# Designing a minibinder against NATD1

The target is Protein NATD1.

Target sequence: MAHSVLDSMDPSSSIRVEHDRKRRQFSVRLNGCHDRAVLLYEYVGKKTVDLQHTEVPDAFRGRGIAKHLAKAAMDFVVEEDLKAHLTCWYIQKYVKENPLPQYLERLQP

Starting binder sequence: SSSDDEDIEELIELIIEYLERNGVASKKAVEKAVELVREEGVPKSEIFLAVDWVIDWAEENGLDAEEEEEE

Folding the sequences together gives this model.
Amino acid sequence: MAHSVLDSMDPSSSIRVEHDRKRRQFSVRLNGCHDRAVLLYEYVGKKTVDLQHTEVPDAFRGRGIAKHLAKAAMDFVVEEDLKAHLTCWYIQKYVKENPLPQYLERLQP
Amino acid sequence: SSSDDEDIEELIELIIEYLERNGVASKKAVEKAVELVREEGVPKSEIFLAVDWVIDWAEENGLDAEEEEEE
């Protein structure tokens, strides 16, 4: 039974992004291990963040982890009525490939 | 470094190495990685994210899995 679930696995559907507002990071943990993928941001103004750095360990590759982090970060920017500067190349690419109007109106150069 | 072409070649070689380590170094995946570096300007500090992007891209297109590593 457990193997049947893995055979029909949709790896992106089981990914949960945690948002630690004190550390200014989004993260994903897999299988309860110490390793985690992270996306780091900083406030560069009262209502402006800089989405600065994304890191995905080798063991996490092929599961859409960076995509989930980028989505969570952009959704946060929209929900909190923020503006965002995109220092991280991956998030720039994510928004280019997913040019939602609510994302685009939040971007600053 | 002051040489853009040599830096780009080094980044491409690094990406290919990581694609091979992840079992995704198909011809199309490598060509896509080269495109990212040469035309979209992946910074050296984010080269691993370019690898992640290519892996996801290849899976979504269903044509670039490990089938093409038999060269």
């Amino acid at each position: 039974m457990a193997h049947s679930v893995l055979d029909s696995m949709d790896p992106s559907s089981s990914i949960r992004v945690e948002h630690d507002r004190k550390r200014r990071q989004f993260s994903v943990r897999l299988n309860g291990c110490h390793d985690r993928a992270v996306l780091l941001y900083e406030y560069v103004g009262k209502k402006t963040v800089d989405l600065q750095h994304t890191e995905v360990p080798d063991a996490f590759r092929g599961r859409g982890i960076a995509k989930h982090l980028a989505k969570a970060a952009m959704d946060f920017v929209v929900e909190e009525d923020l503006k965002a500067h995109l220092t991280c190349w991956y998030i720039q690419k994510y928004v280019k490939e997913n040019p939602l109007p609510q994302y685009l109106e939040r971007l600053q150069p | 470094s002051s040489s853009d072409d040599e830096d780009i070649e080094e980044l491409i070689e690094l990406i290919i190495e990581y694609l091979e380590r992840n079992g995704v170094a198909s011809k199309k995946a490598v060509e896509k990685a080269v495109e990212l570096v040469r035309e979209e300007g992946v910074p050296k500090s984010e080269i691993f994210l370019a690898v992640d992007w290519v892996i996801d891209w290849a899976e979504e297109n269903g044509l670039d899995a490990e089938e093409e590593e038999e060269e």

Nothing here is measured: the structures are computed, and each outcome comes from comparing how the modelled interfaces rate.

## The loop and the helices around it

Round 1. What does E46F+F48E do, in the binder's loop before helix 3 and in that helix?

Prediction: The variant is predicted to bind far worse. Binder E46 originally packs against target C88 and W89 and hydrogen bonds to the backbone of W89 and Y90, while binder F48 only grazes target R61. The variant has no reliable placement. A phenylalanine side chain cannot make those hydrogen bonds, a plausible cause, though either replacement could contribute.

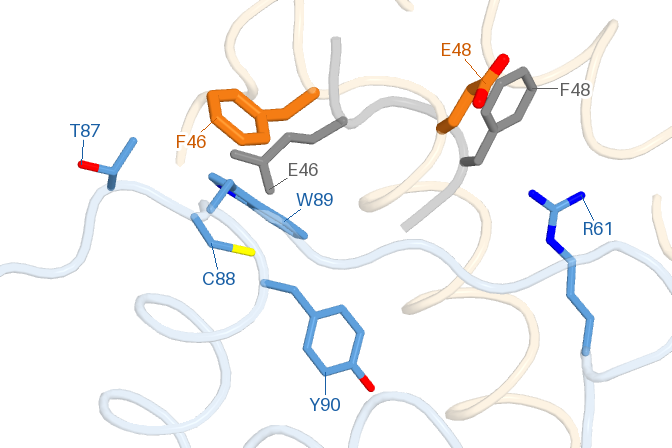
E46F+F48E near target R61, C88, W89 and Y90, with old side chains gray, new ones orange and target residues blue. Only one of the repeated predictions is pictured each time, with dashes for its possible hydrogen bonds; the text counts only contacts that most of the models share.

Round 2. How does E46P+E60K, in the loop and helix 3, compare with the starting design?

Prediction: This is a large predicted loss, and the binder's position becomes uncertain. Proline also lacks the hydrogen-bonding side chain of binder E46. Binder E60 forms a salt bridge with target K67, so lysine there could turn attraction into repulsion.

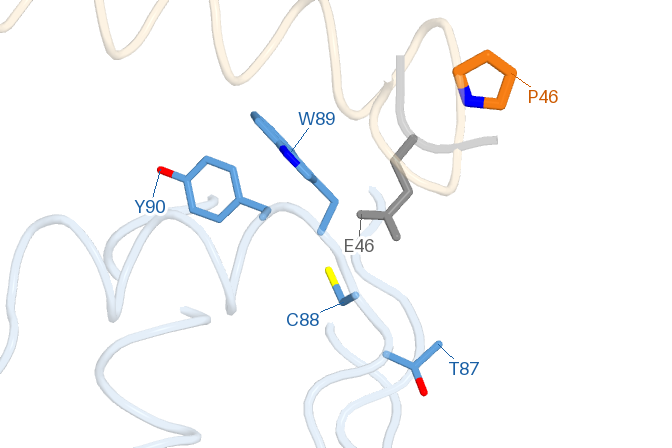
E46P laid onto the earlier pose, near target T87, C88, W89 and Y90.

Round 3. What follows from Y18Q+D52F, in helices 1 and 3?

Prediction: The pair is predicted to be deleterious. Binder Y18 has no lasting target contact, whereas D52 lies against target R61. No dependable pose emerges, but removing a negative charge beside an arginine may be part of the cost.

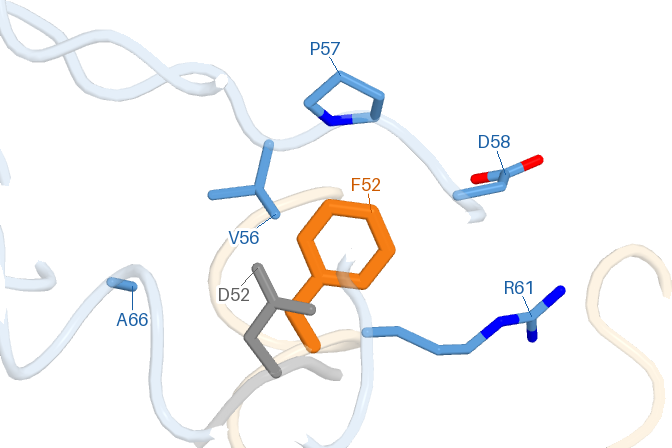
D52F near target V56, D58 and R61.

Round 4. How does S3E+E40N fare, near the N-terminus and in helix 2?

Prediction: It is predicted to bind worse. Binder S3 makes no consistent contact, but E40 packs on target K93 and forms a salt bridge with it. Asparagine is shorter and uncharged, which probably weakens that pairing, although the new complex is too uncertain to show it.

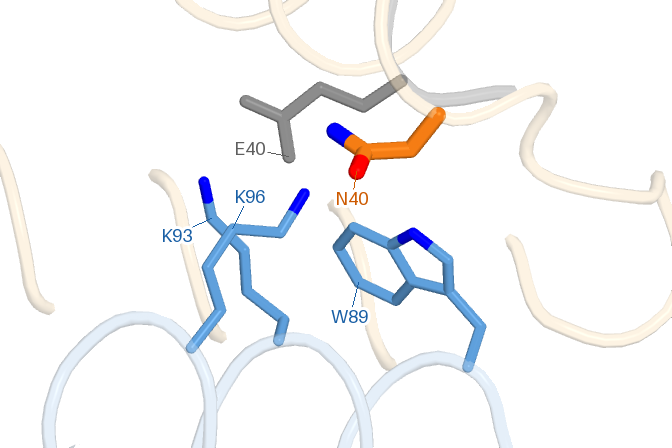
E40N laid onto the earlier pose, near target W89, K93 and K96.

Round 5. What happens with W53D+I55Q, both in helix 3?

Prediction: A large predicted loss results. Binder W53 spreads across target Y90, K93 and E97, and I55 rests on target R61. The variant finds no trustworthy pose. Both replacements give up nonpolar surface, and aspartate at 53 could also repel target E97.

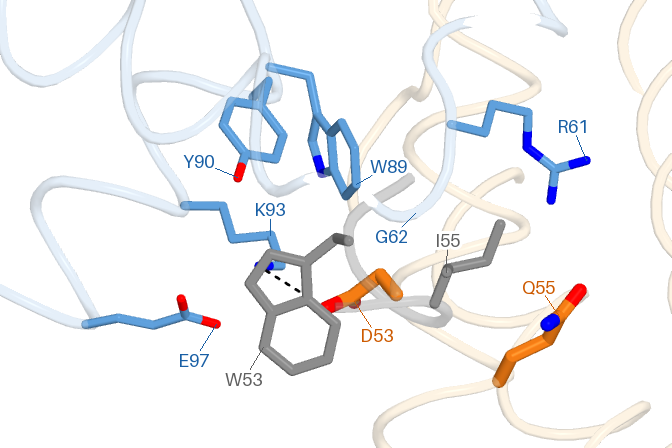
W53D+I55Q near target R61, Y90, K93 and E97.

## Helix 2 and its neighbors

Round 6. What is the effect of L36I+E40N, both in helix 2?

Prediction: The variant is predicted to bind worse. Binder L36 packs on target W89 and E40 pairs with target K93, but the new arrangement cannot be placed reliably. Two losses now share E40N, which casts suspicion on it and leaves the effect of isoleucine open.

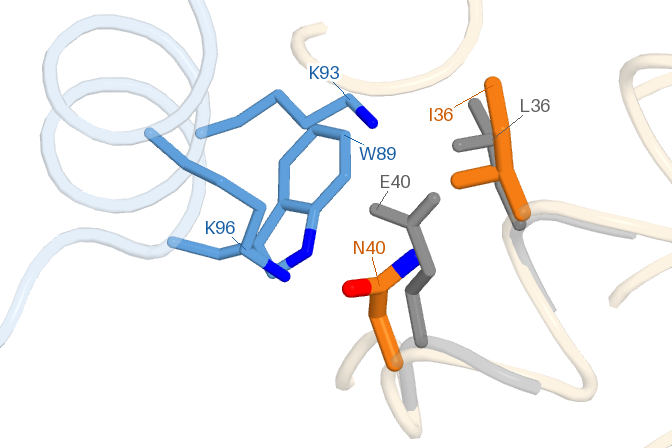
L36I+E40N laid onto the earlier pose, near target W89, K93 and K96.

Round 7. How does R21H+E40Y perform, in helices 1 and 2?

Prediction: It is a predicted loss. Binder Y40 packs on target W89, Q92 and K93 and hydrogen bonds to K96, but the salt bridge to K93 is gone. So is the bridge from binder R21 to target D58. Binder P43 also leaves target W89, and E46 loses its C88 packing and W89 backbone bond. The tyrosine's added contacts apparently do not repay these losses.

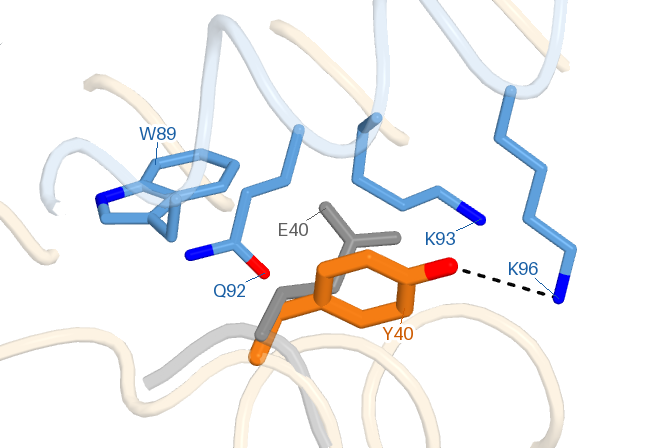
E40Y near target W89, Q92, K93 and K96, with the old binder laid onto the new pose.

Round 8. What does P43R+E60D change, in the loop and helix 3?

Prediction: The pair is predicted to be neutral and is not kept. Binder position 43 moves from target W89 to H53, and the shorter D60 loses the bridge to target K67. Binder E46 trades its C88 and W89 packing and W89 backbone bond for another hydrogen bond to W89. Meanwhile binder F48 gains packing on target D58, and W53 on target W89, so gains may offset losses.

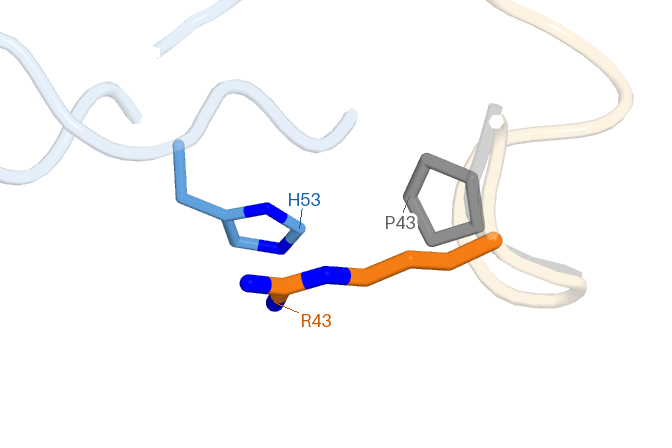
P43R near target H53, with the old binder laid onto the new pose.

Round 9. What comes of Y18W+P43S, in helix 1 and the loop?

Prediction: This design is predicted to bind worse. Binder W18 only brushes target D58, and S43 loses the proline's packing on target W89. Binder W53 gains contact with W89, but E46 loses target C88. Unlike R43, serine finds no alternative partner, which may matter.

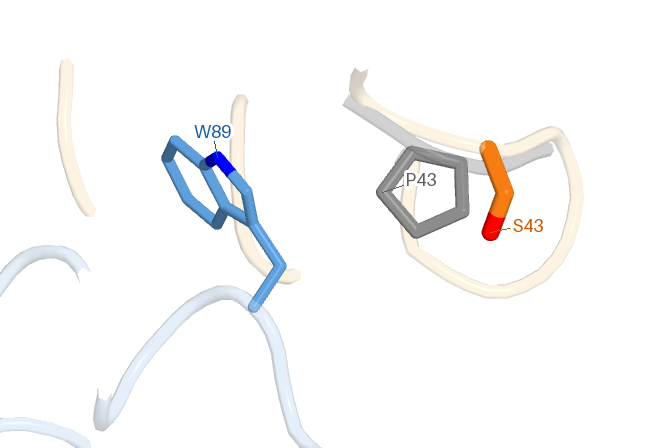
P43S near target W89.

## The surface around target W89

Round 10. How does S45Y+E46Q fare, with both replacements in the loop?

Prediction: It is a predicted gain and becomes the best design so far. Binder Q46 retains packing on target C88 and W89, and its backbone partners become T87 and W89 instead of W89 and Y90. An amide can both donate and accept hydrogen bonds, which may suit this exposed backbone. Binder Y45 makes a marginal new contact with target T87. Elsewhere, binder W53 gains packing on target W89, and D56 a hydrogen bond to target Y90.

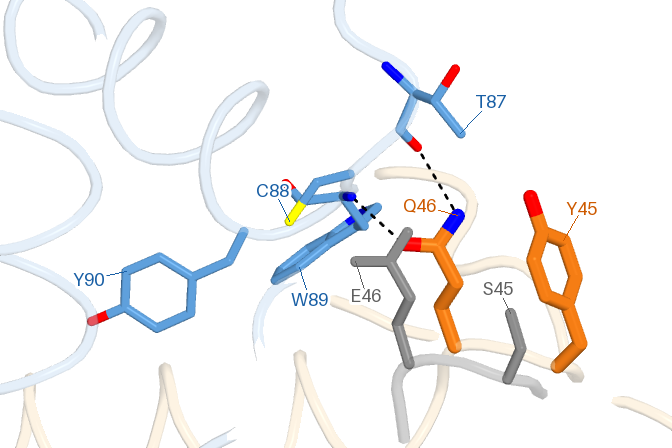
S45Y+E46Q near target T87, C88, W89 and Y90.

Round 11. What does Q46D+E71Q do to that design, in the loop and at the C-terminus?

Prediction: The pair is predicted to be deleterious. Binder D46 keeps its packing and backbone bond at target W89 but loses T87 and C88, probably because it is shorter and cannot donate a hydrogen bond. Binder D56 loses its bond to target Y90, while the F48 backbone gains one to target R61. Position 71 has no persistent contact either way.

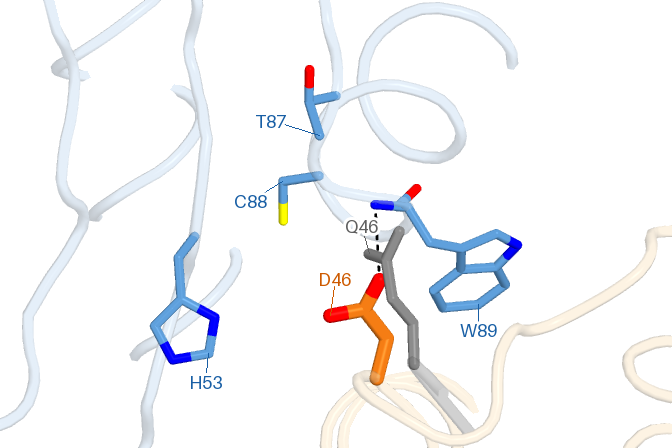
Q46D near target H53, T87, C88 and W89.

Round 12. What about L36I+Y45S, in helix 2 and the loop?

Prediction: The variant is predicted to bind better, and both replacements carry forward. Binder L36 touches target W89 and K93, whereas I36 packs on W89 alone. Restoring S45 removes the faint contact with target T87, so the tyrosine is evidently dispensable. The binder's G41 backbone gains a hydrogen bond to target W89, and E59 now packs on target G62. A small shift in fit may explain the gain, though neither replacement is tested alone.

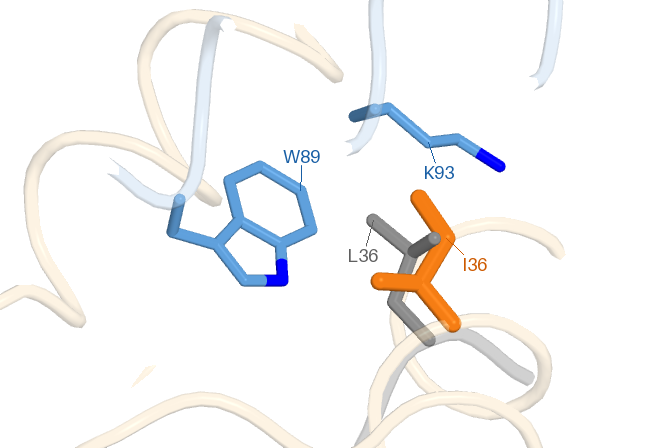
L36I near target W89 and K93.

## Helix 3 and the adjoining loops

Round 13. What is the effect of E59I+E69F, in helix 3 and the tail?

Prediction: The pair is predicted to be beneficial and joins the best design so far. Binder I59 packs on target G62 just as the glutamate does, and position 69 has no stable contact before or after. The contacts do not explain the gain, though a nonpolar side chain may lie more comfortably against glycine.

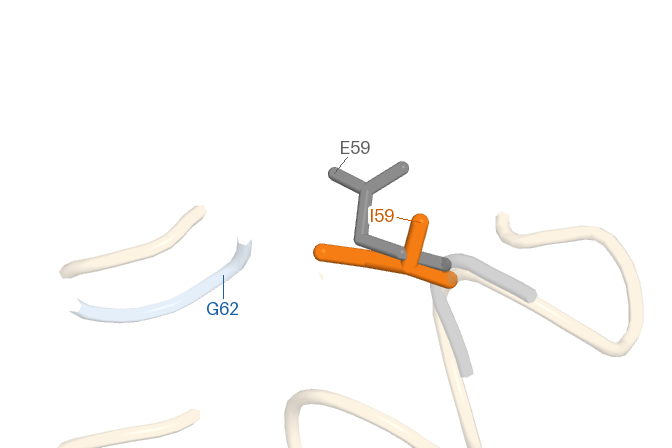
E59I near target G62.

Round 14. How does E40L+Q46K compare, in helix 2 and the loop?

Prediction: It is predicted to bind far worse, with no credible pose. Leucine cannot reproduce the salt bridge from binder E40 to target K93. Binder Q46 packs on target W89 and bonds to the T87 and W89 backbone, and a lysine side chain, which only donates hydrogen bonds, probably fits that role poorly.

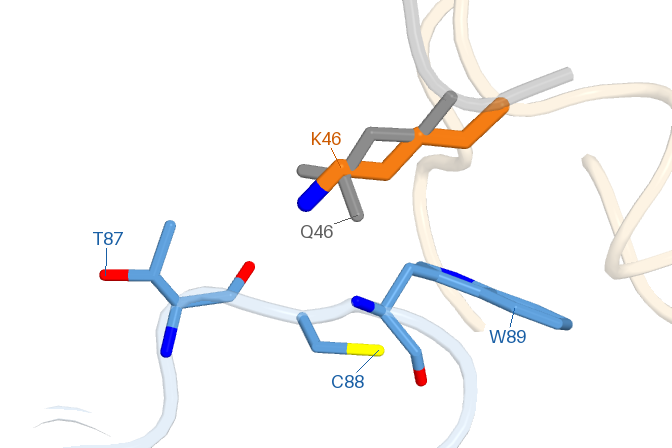
Q46K laid onto the earlier pose, near target T87, C88 and W89.

Round 15. What follows from V51M+D56N, both in helix 3?

Prediction: The result is a large predicted loss. Binder N56 keeps the hydrogen bond to the target G64 backbone but loses the one to Y90, and M51 lacks valine's light touch on target R61. Binder Y18 and F48 gain contacts with R61, while D52 loses its salt bridge to it. The bonds from binder G41 to target W89 and from Q46 to target T87 also vanish, suggesting a disturbance across the interface.

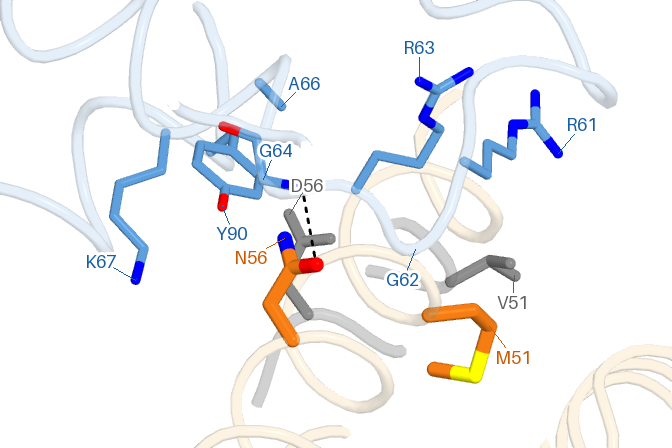
V51M+D56N near target R61, G64, K67 and Y90.

Round 16. What happens with V51A+E71Q, in helix 3 and at the C-terminus?

Prediction: Predicted binding is about the same, and the best design so far stands. Binder A51 also gives up the slight contact with target R61, position 71 still has no steady partner, and Q46 gains packing on target C88. The previous loss therefore more likely reflects D56N or methionine's bulk. Likewise, Q46D looks the likelier cause in round 11.

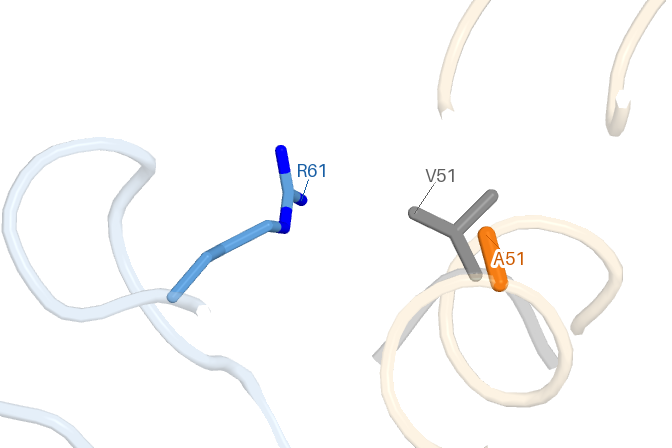
V51A near target R61.

Round 17. How does G41F+L49I fare, in the loop and helix 3?

Prediction: It is predicted to be strongly deleterious. Binder F41 hardly meets target W89 and lacks glycine's backbone hydrogen bond to it. Binder I49 still packs on target T54 and Y90, while D52 shifts its packing from target Y90 to R61. Glycine may allow a turn that phenylalanine resists, though the branching of isoleucine could also matter.

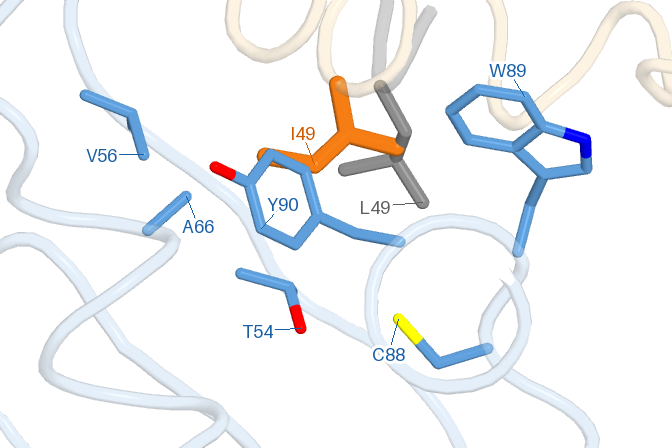
L49I near target T54, V56, W89 and Y90.

Round 18. What does V42W+W53Y do, in the loop and helix 3?

Prediction: The variant is predicted to bind much worse. Binder W42 still packs on target W89, and Y53 retains target W89, Y90, K93 and E97, adding a hydrogen bond to E97. Binder F48 and D52 gain packing on target R61. However, the bonds from binder G41 to target W89 and from Q46 to target T87 disappear, perhaps because the larger residue at 42 displaces the loop.

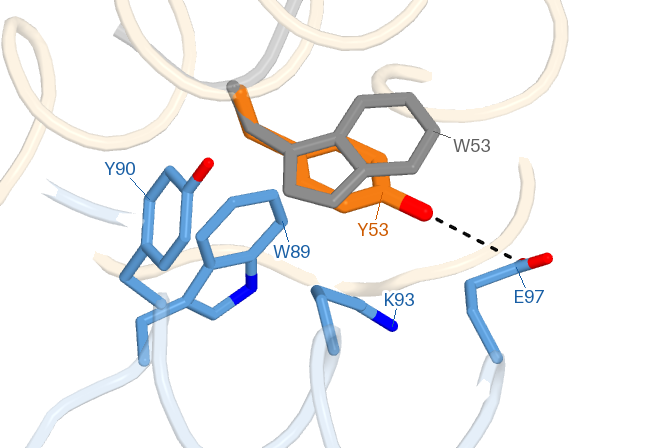
W53Y near target W89, Y90, K93 and E97.

Round 19. What comes of D52N+E60Q, both in helix 3?

Prediction: This is a large predicted loss, and no convincing pose remains. Binder D52 packs on target V56 and Y90 and forms a salt bridge with R61, while E60 pairs with target K67. The amides keep the shapes but remove the charges. Since the K67 bridge is lost without a net cost in round 8, D52N may matter more.

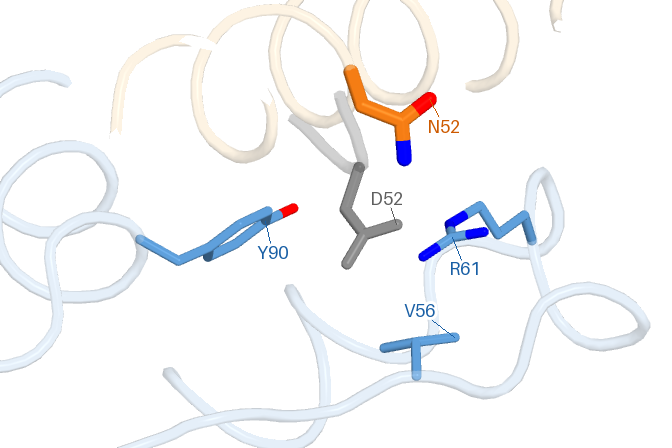
D52N laid onto the earlier pose, near target V56, R61 and Y90.

## What NATD1 wants from a binder

The best design overall comes from round 13 and differs from the start by L36I+E46Q+E59I+E69F. It is predicted to bind far better, with a confidently modelled interface.

Final binder sequence: SSSDDEDIEELIELIIEYLERNGVASKKAVEKAVEIVREEGVPKSQIFLAVDWVIDWAIENGLDAEEEFEE

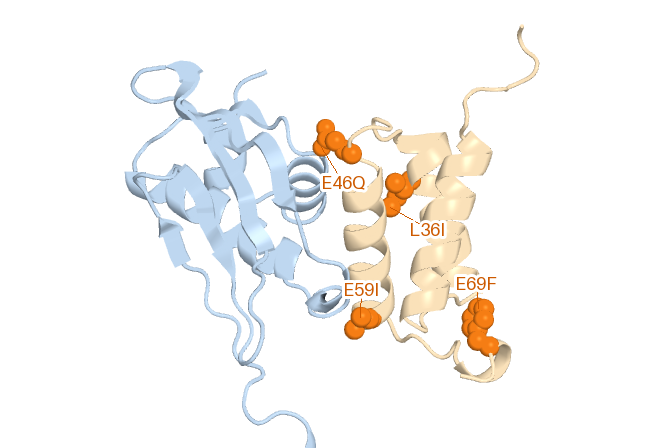
The final complex, with the target pale blue, the binder pale orange and side chains that differ from the start as orange spheres.

Because the replacements come in pairs, preferences at single positions are inferences. Around target W89, the predictions favor compact nonpolar binder residues at I36, V42, P43 and A50, with G41 supplying a backbone hydrogen bond. At binder position 46 they favor glutamine, which reaches the backbone of target T87 and W89.

Along helix 3, they favor broad nonpolar packing: binder L49 on target T54 and Y90, W53 across target W89, Y90, K93 and E97, I55 on target R61, and I59 on target G62. Acidic binder residues complete the interface, with E40 facing target K93, D52 facing R61, and D56 bonding to G64 and Y90. The bridge from binder E60 to target K67 seems less essential.

The predictions argue against removing the negative charges at binder positions 40, 52 and 56, adding aromatic bulk at 41 or 42, replacing W53 with aspartate or tyrosine, or putting phenylalanine, proline, aspartate or lysine at 46.